# Reviewing a nanobody against a bacterial release factor domain

Near the start of this target's chain sits a tryptophan, a broad aromatic side chain exposed enough for a binder to cover. The target is a prokaryotic-type class I peptide chain release factor domain-containing protein from bacteria; such factors free finished proteins from the ribosome.

Target sequence: MQGWKHPVLLSHEQLLSECKARRQKTSGPGGQHRNKVETGVFLKHSPTGVEAQATERRSQAENQSKALKRLRLQLALEIRSQQSAIEAPSALWKSRVREQKIVVSDEHFDFPILLSEALDVLAEHAWEPHRAALQLDCSTSQLIKLLKKFPPAFVLLNQQRARRRLEKWK

The binder is a nanobody, numbered sequentially along the chain shown.

Starting nanobody: QVQLQESGGGLVQAGGSLRLSCAASAADFSSYVMGWYRQAPGKERAAAAAAFPGGGTLAADSVKGRFTISRDNAKNTVYLQMNSLKPEDTAVYYCAAYILGGGGYDYWGQGTQVTVSS

Predicted complex (target, then binder):
């Protein structure tokens, strides 16, 4: 493997081992009562500084799982890998594309990985979706649909296009 | 606007060490992800190491334990300490930078040649 392994590719156990976690009282039922167990979870990925949290579940274990999932999405959003873009499309990407359609649920473990690859390829093509979609062997509308499954990624696309004086994508 | 300038490349025998430096002209250097990339002849450019604003680092498996990235925010400088060099480490080494949460590495240096003889 050339380059470093993108953190989005780590197993749940491996990614969690690279995080600092802290607990906090939830804002859910029971309010600010001192007797409530701290169930909210904040995760900071130590190597990158990327953070995520979950506070809406009643158990710490559920919040940790949800915070880790959100962390993967933030890692996909914030950490770019030029090597991933050069090597794209990955075997995983190819397994998820059928007749230029991208087949993945936003709840699937693969989704943050595919999102990271899509953003890496977009960045390599100066945020031009037509060029990125061509390299990824999918339709442009399917690439945009993938980003829209995680709205911050679609916002990132348009922010980067605005920096380059390109029209926003609809 | 960021300008990056590498230095410290050269010829070294296998098993030797070399320290690369990258001076950055950046108003907010501490907010940048700083990286070292390398491109061997006939190969694709590959990431070697990165130093993040939070103080953490990442290194490619091929150099882990041998290369150490560090940064000095007061001097706007990032370093790559390369130990136990091998002939396959021969490449042009590039410094690169981007702001965390941005669109990726926006700024690149001109590169410095490292040649490791057997």
């Amino acid at each position: 493997m050339q380059g470093w392994k993108h953190p989005v590719l780590l197993s749940h156990e491996q990614l969690l081992s690279e995080c600092k976690a802290r607990r906090q009282k939830t804002s859910g039922p029971g309010g600010q009562h001192r007797n409530k167990v701290e169930t909210g979870v904040f995760l900071k990925h130590s190597p990158t500084g990327v953070e995520a949290q979950a506070t809406e579940r009643r158990s710490q274990a559920e919040n940790q799982s949800k915070a880790l999932k959100r962390l993967r999405l933030q890692l996909a959003l914030e950490i770019r890998s030029q090597q991933s873009a050069i090597e794209a499309p990955s075997a995983l990407w190819k397994s998820r594309v059928r007749e230029q359609k991208i087949v993945v649920s936003d709840e699937h473990f693969d989704f943050p990985i595919l999102l990271s690859e899509a953003l890496d390829v977009l960045a390599e093509h100066a945020w031009e979706p037509h060029r990125a979609a061509l390299q990824l062997d999918c339709s442009t509308s399917q690439l945009i649909k993938l980003l829209k499954k995680f709205p911050p990624a679609f916002v990132l696309l348009n922010q980067q296009r605005a920096r380059r004086r390109l029209e926003k994508w609809k | 606007q960021v300008q990056l300038q590498e230095s410290g490349g050269g010829l070294v025998q296998a098993g030797g060490s070399l320290r690369l430096s990258c001076a950055a002209s950046a108003a907010d250097f501490s907010s940048y992800v700083m990286g070292w990339y390398r491109q061997a002849p006939g190969k694709e450019r590959a990431a070697a190491a990165a130093a993040f604003p939070g103080g953490g680092t990442l290194a490619a498996d091929s150099v882990k334990g041998r290369f150490t990235i560090s940064r000095d925010n007061a001097k706007n400088t990032v370093y790559l300490q390369m130990n136990s060099l091998k002939p396959e480490d021969t490449a042009v080494y590039y410094c690169a930078a981007y702001i965390l949460g941005g669109g990726g590495y926006d700024y690149w240096g001109q590169g410095t040649q490292v040649t490791v003889s057997s």

That tryptophan is W4. In the starting design, binder residues A47, A50 and L58 pack against it. L58 also reaches target P47, which F52 covers along with T48 and I79. At the other end of the site, binder D106 forms a salt bridge with target R163 and R164. Between them, the binder's E44 hydrogen-bonds to Q83 and its W108 packs on Q82. The glycine-rich CDR3 makes mostly light contacts.

Both the structures and the binding outcomes here are computed, not measured: a model scores predicted interfaces. Each mutant below is compared with the working design, the best so far.

## 1. Y98M and D106Y

This mutant changes two CDR3 residues, Y98M and D106Y, and the result is a large predicted loss. The working design stays as it was. Y98 only grazes target E78, I79 and R80, while D106 pairs with R163 and R164. No reliable pose emerges for the mutant, but tyrosine has no negative charge to offer two arginines, which probably hurts.

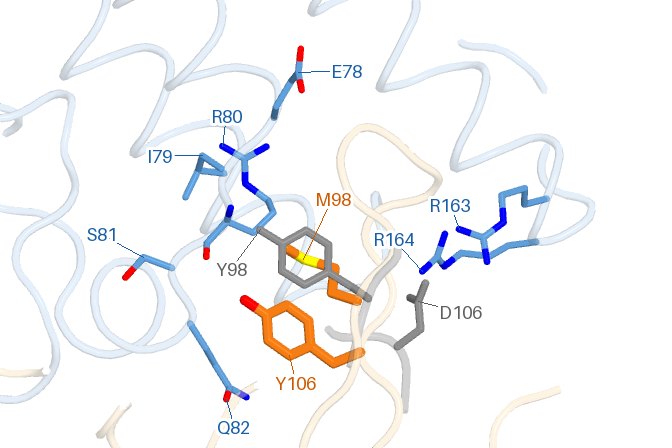
Binder changes D106Y and Y98M laid onto the earlier pose, old side chains gray and new ones orange, with target residues including E78, R163 and R164 in blue. The close-ups each come from a single predicted structure, whose polar contacts are dashed; the text goes by what most predictions agree on, which may be fewer bonds.

## 2. T57A and L58G

T57A and L58G, neighbors in CDR2, bring a large predicted loss, and neither is kept. Before the changes, L58 packs on target W4 and P47, and T57 lightly touches P47. The model finds no trustworthy placement afterwards. Glycine has no side chain to cover these hydrophobic residues, a likely contributor, though the pair cannot be separated.

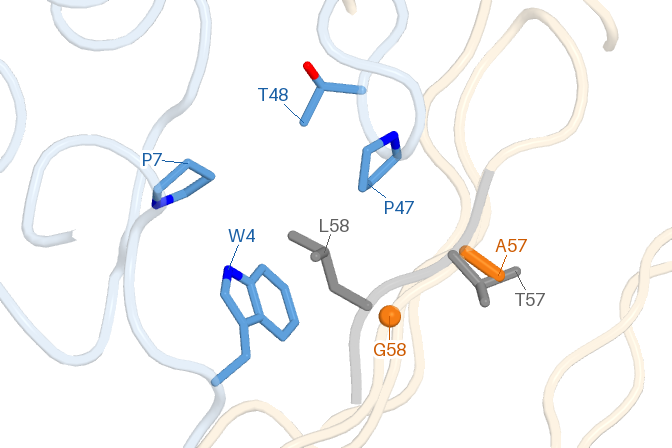
Binder changes L58G and T57A laid onto the earlier pose, with target W4, P7, P47 and T48.

## 3. G56L and Y98G

With G56L in CDR2 and Y98G in CDR3, the mutant takes a large predicted loss; the working design is unchanged. Both original residues make only light contacts, G56 with target S46 and P47, Y98 with E78, I79 and R80. Those contacts do not explain so large a drop, and the mutant's own pose is too uncertain to help.

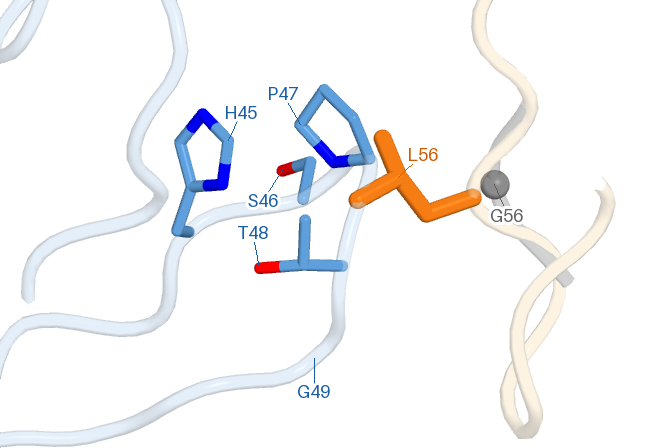
Binder change G56L laid onto the earlier pose, with target H45, S46, P47, T48 and G49.

## 4. S30D, L58A and G102A

Three loops change here, through S30D, L58A and G102A. A large predicted loss follows, and none is carried forward. S30 has no steady contact with the target, and G102 only brushes R80 and Q160. L58 is the one that packs, on W4 and P47. Alanine is smaller and probably covers them less well, but with no dependable pose the blame stays shared.

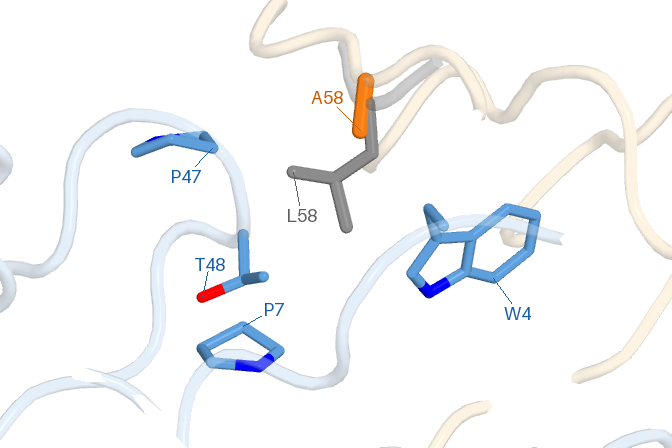
Binder change L58A laid onto the earlier pose, with target W4, P7, P47 and T48.

## 5. G56W and G102I

G56W and G102I put large side chains where glycines stood, and the mutant shows a large predicted loss. The working design stands. G56 lies lightly against target S46 and P47, G102 against R80 and Q160. Crowding is a reasonable inference, since both new residues are far bulkier, but no settled pose confirms it.

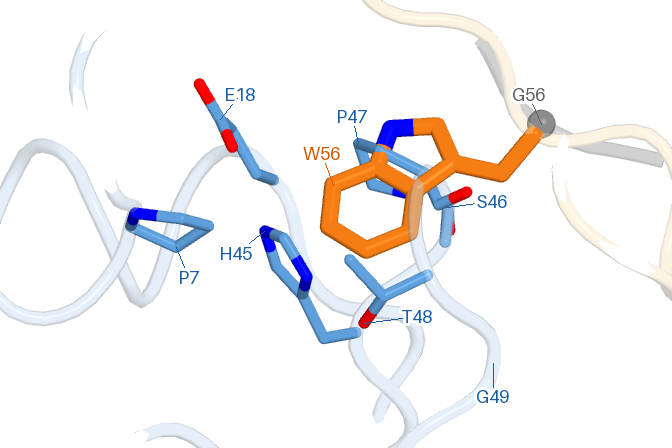
Binder change G56W laid onto the earlier pose, with target P7, E18, H45, S46, P47, T48 and G49.

## 6. G101L and G104T

Two more CDR3 glycines change, G101L and G104T: again a large predicted loss, and again nothing is kept. G101 skims target E78 and L156; G104 skims R80. The mutant's interface is not confidently placed, so added bulk in a tight loop is only a possible cause, and neither change can be singled out.

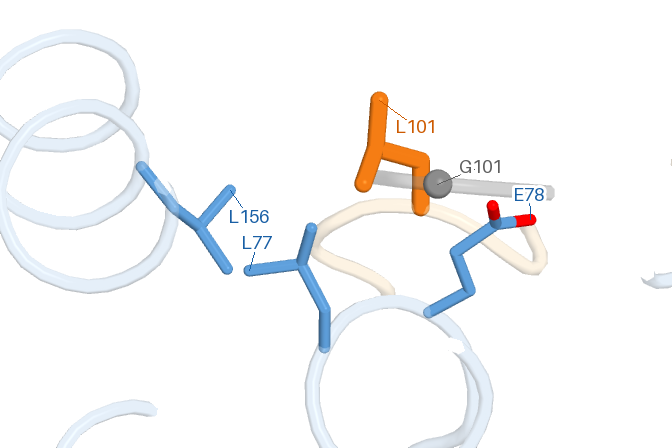
Binder change G101L, with target L77, E78 and L156.

## 7. L58A, G103V and D106S

The changes L58A, G103V and D106S end in a large predicted loss, leaving the working design in place. They touch both ends of the site: L58 packs on target W4 and P47, D106 pairs with R163 and R164, and G103 lightly meets R80, A123, W127 and Q160. Serine is uncharged, so the salt bridge cannot form; that probably costs binding, alongside whatever the other two do.

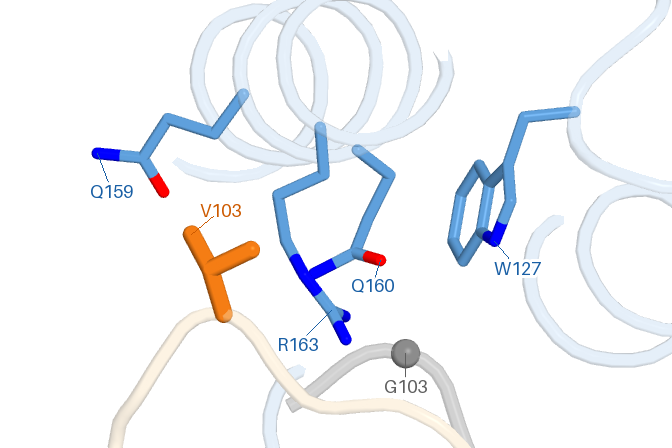
Binder change G103V laid onto the earlier pose, with target W127, Q159, Q160 and R163.

## 8. I99E, G102A and G103A

I99E, G102A and G103A all fall in CDR3, and together they give a large predicted loss. None is adopted. I99 has no steady target contact, while G102 and G103 make light ones, sharing R80 and Q160. Such thin contacts do not account for the size of the drop, and the model gives no firm pose to inspect.

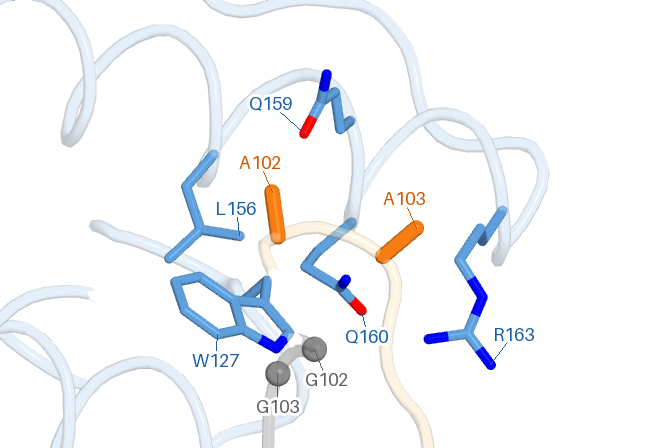
Binder changes G103A and G102A laid onto the earlier pose, with target W127, L156, Q159, Q160 and R163.

## 9. G56S and Y105H

For G56S with Y105H, the outcome is a large predicted loss, and the working design remains. G56 touches target S46 and P47 only lightly, and Y105 does the same with W4. Serine is a small addition, so bulk alone is a weak explanation. The contacts leave this result open.

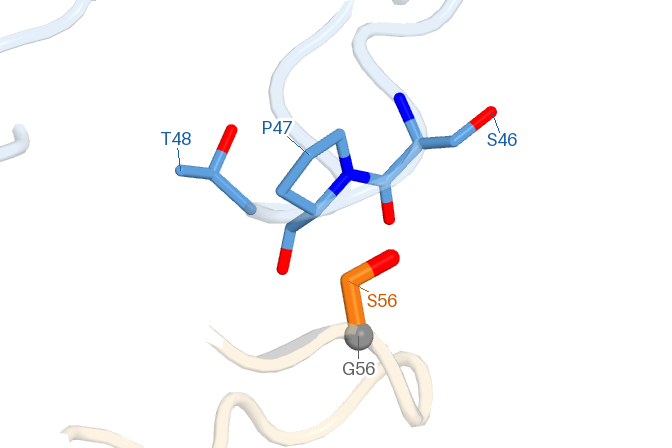
Binder change G56S laid onto the earlier pose, with target S46, P47 and T48.

## 10. A50S, G102S and G104S

A50S in CDR2 joins G102S and G104S in CDR3, and the mutant makes a large predicted gain. All three changes enter the working design. S50 still packs on target W4 and now hydrogen-bonds to it, which alanine's side chain cannot do. S102 and S104 touch the target only lightly. Elsewhere, binder R38 packs on M1, L58 reaches P7, and A47 gains a backbone-to-backbone hydrogen bond with W4. The new polar contact at W4 is a plausible reason, but the three changes arrive together.

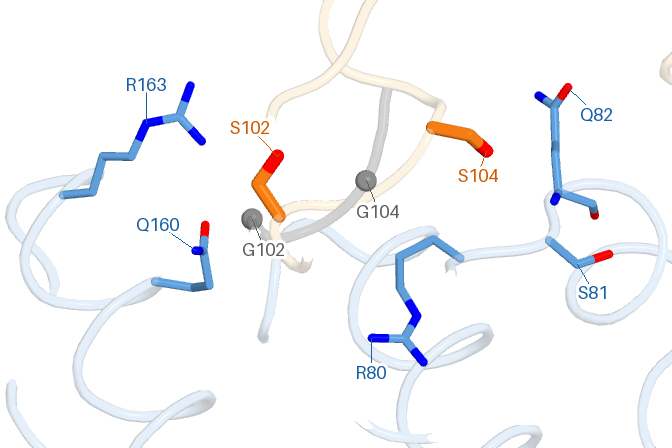
Binder changes G102S and G104S, with target R80, S81, Q82, Q160 and R163.

## 11. L58E and S104T

L58E and S104T produce a large predicted loss, so the three serines stay and these changes go. L58 now packs on target W4, P7, P47 and T48, whereas S104 merely grazes R80. A charged glutamate is poorly suited to that largely hydrophobic patch, a likely factor even though no confident pose is available.

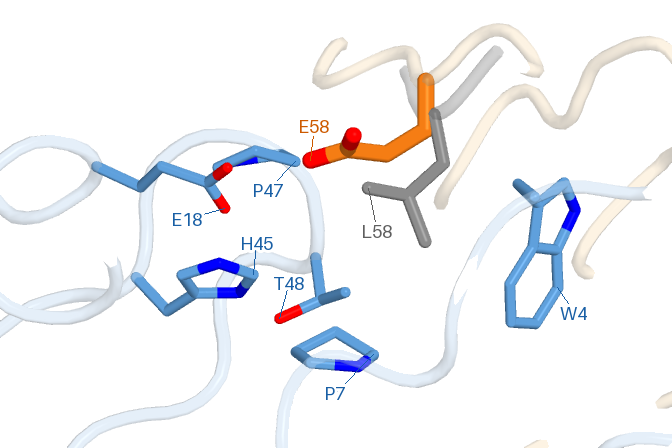
Binder change L58E laid onto the earlier pose, with target W4, P7, E18, H45, P47 and T48.

## 12. G103K and D106S

In CDR3, G103K and D106S lead to a large predicted loss; the working design holds. G103 sits lightly by target R80 and A123, and D106 bridges R163 and R164. Together the changes add a positive charge and remove a negative one beside an arginine-rich surface. Repulsion is a fair inference, though the mutant's pose is unresolved.

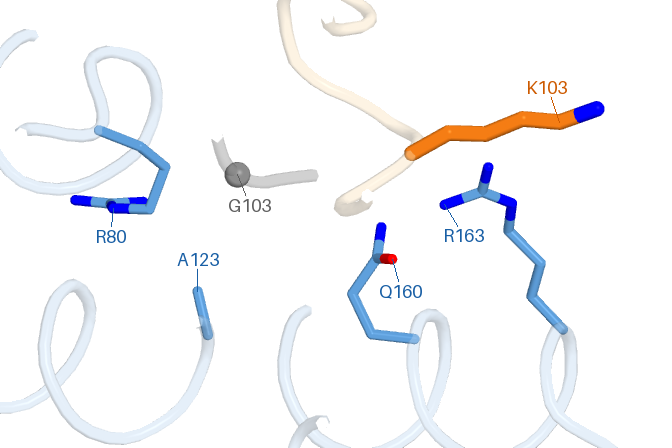
Binder change G103K laid onto the earlier pose, with target R80, A123, Q160 and R163.

## 13. S50A, S102G and D106N

S50A, S102G and D106N combine for a large predicted loss, and none is taken up. S50 hydrogen-bonds to target W4, D106 holds R163 and R164, and S102 has only light contacts. Asparagine is close to aspartate in size but neutral, so lost charge is one likely cost; the lost serine at 50 may be another. No firm pose separates them.

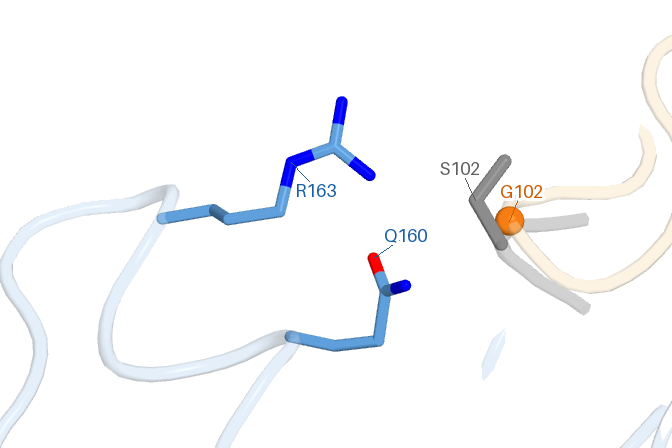
Binder change S102G, with target Q160 and R163.

## 14. S102G and S104G

S102G and S104G return two CDR3 positions to glycine, for a plain predicted gain. Both are carried forward. S102 gives up light contacts with target W127, Q160, R163 and R164, and G104 still just touches R80. Little contact is lost, so the contacts do not explain the improvement; a better-fitting loop is only a possibility. The working design now differs from the start by A50S alone.

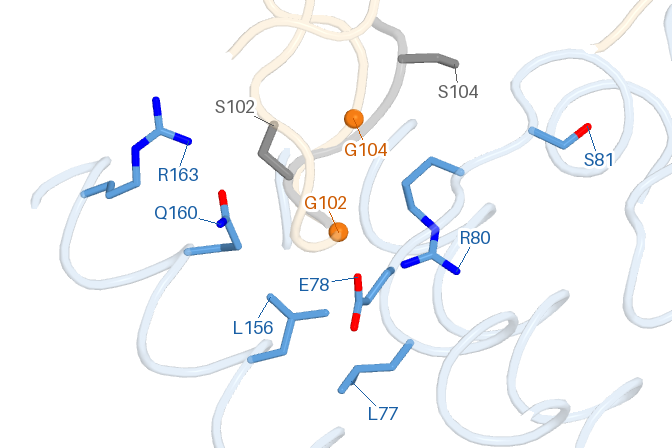
Binder changes S102G and S104G, with target L77, E78, R80, S81, L156, Q160 and R163.

## 15. S50G and G101L

S50G with G101L gives a large predicted loss, and the working design keeps S50 and G101. This time the contacts can be read. L101 gains packing on target L77 and E78, but G50 barely meets W4 and has no hydrogen bond to it. A47's backbone bond to W4 goes too. The new packing apparently does not compensate for the weaker hold on W4.

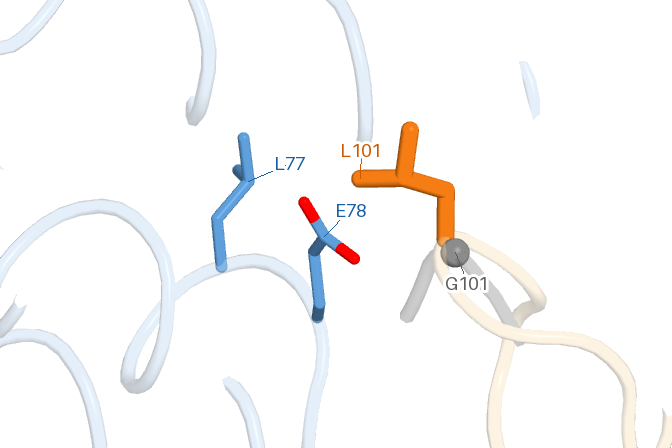
Binder change G101L, with target L77 and E78.

## 16. S50V, G104T and D106S

S50V, G104T and D106S bring a large predicted loss, and all three are dropped. S50 bonds to and packs on target W4, D106 pairs with R163 and R164, and G104 lightly touches R80. Valine cannot hydrogen-bond through its side chain and serine carries no charge, so both anchors probably suffer, though the pose is not dependable.

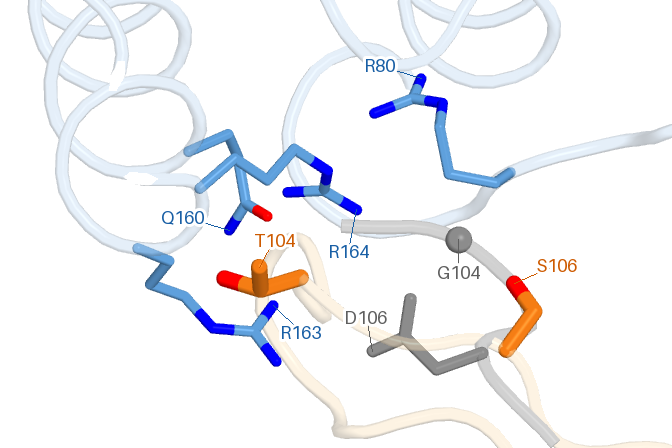
Binder changes G104T and D106S laid onto the earlier pose, with target R80, Q160, R163 and R164.

## 17. S50A, G102A and G103S

S50A, G102A and G103S cause a large predicted loss, and the working design stands. S50 is the main contact among them, through target W4; G102 has no steady contact and G103 only light ones. Losing serine's polar group is a likely part of the cost, but the loop changes may add to it, and no reliable pose tells them apart.

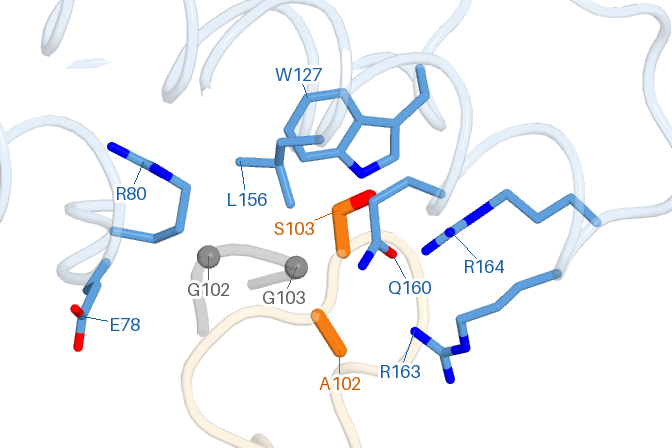
Binder changes G103S and G102A laid onto the earlier pose, with target E78, R80, W127, L156, Q160, R163 and R164.

## The final design

The best design is the one carried out of the S102G and S104G mutant. It is the starting nanobody with a single change, A50S, and that change alone accounts for a large predicted gain over the start.

Final nanobody: QVQLQESGGGLVQAGGSLRLSCAASAADFSSYVMGWYRQAPGKERAAAASAFPGGGTLAADSVKGRFTISRDNAKNTVYLQMNSLKPEDTAVYYCAAYILGGGGYDYWGQGTQVTVSS

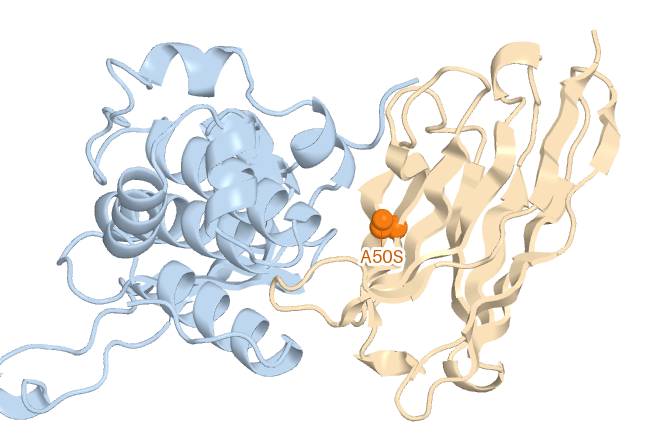
The whole final complex, with the target pale blue, the binder pale orange and the side chain that differs from the start, S50, as orange spheres.

## What this target wants from a binder

The predictions favor a firm hold on target W4. Serine at binder position 50 is the best-supported choice: it is small, packs on W4 and hydrogen-bonds to it. Alanine is clearly worse by comparison with the start, and glycine and valine appear only in losing combinations.

Position 58 appears to need a greasy side chain of leucine's size, facing W4, P7, P47 and T48. Glycine, alanine and glutamate all coincide with large predicted losses, always beside other changes. F52 supports the same region by packing on P47, T48 and I79, but it is never tested.

At position 106, the predictions favor a negative charge facing R163 and R164. Tyrosine, serine and asparagine all lack it, and every mutant carrying one loses, though never as a lone change.

The glycines at 56, 101, 102, 103 and 104 are best left alone at first. Larger residues there accompany losses, and even small ones offer no clear benefit: serines at 102 and 104 are predicted to be worse than glycines when swapped as a pair. The contacts do not say why, so single changes at these positions would teach the most.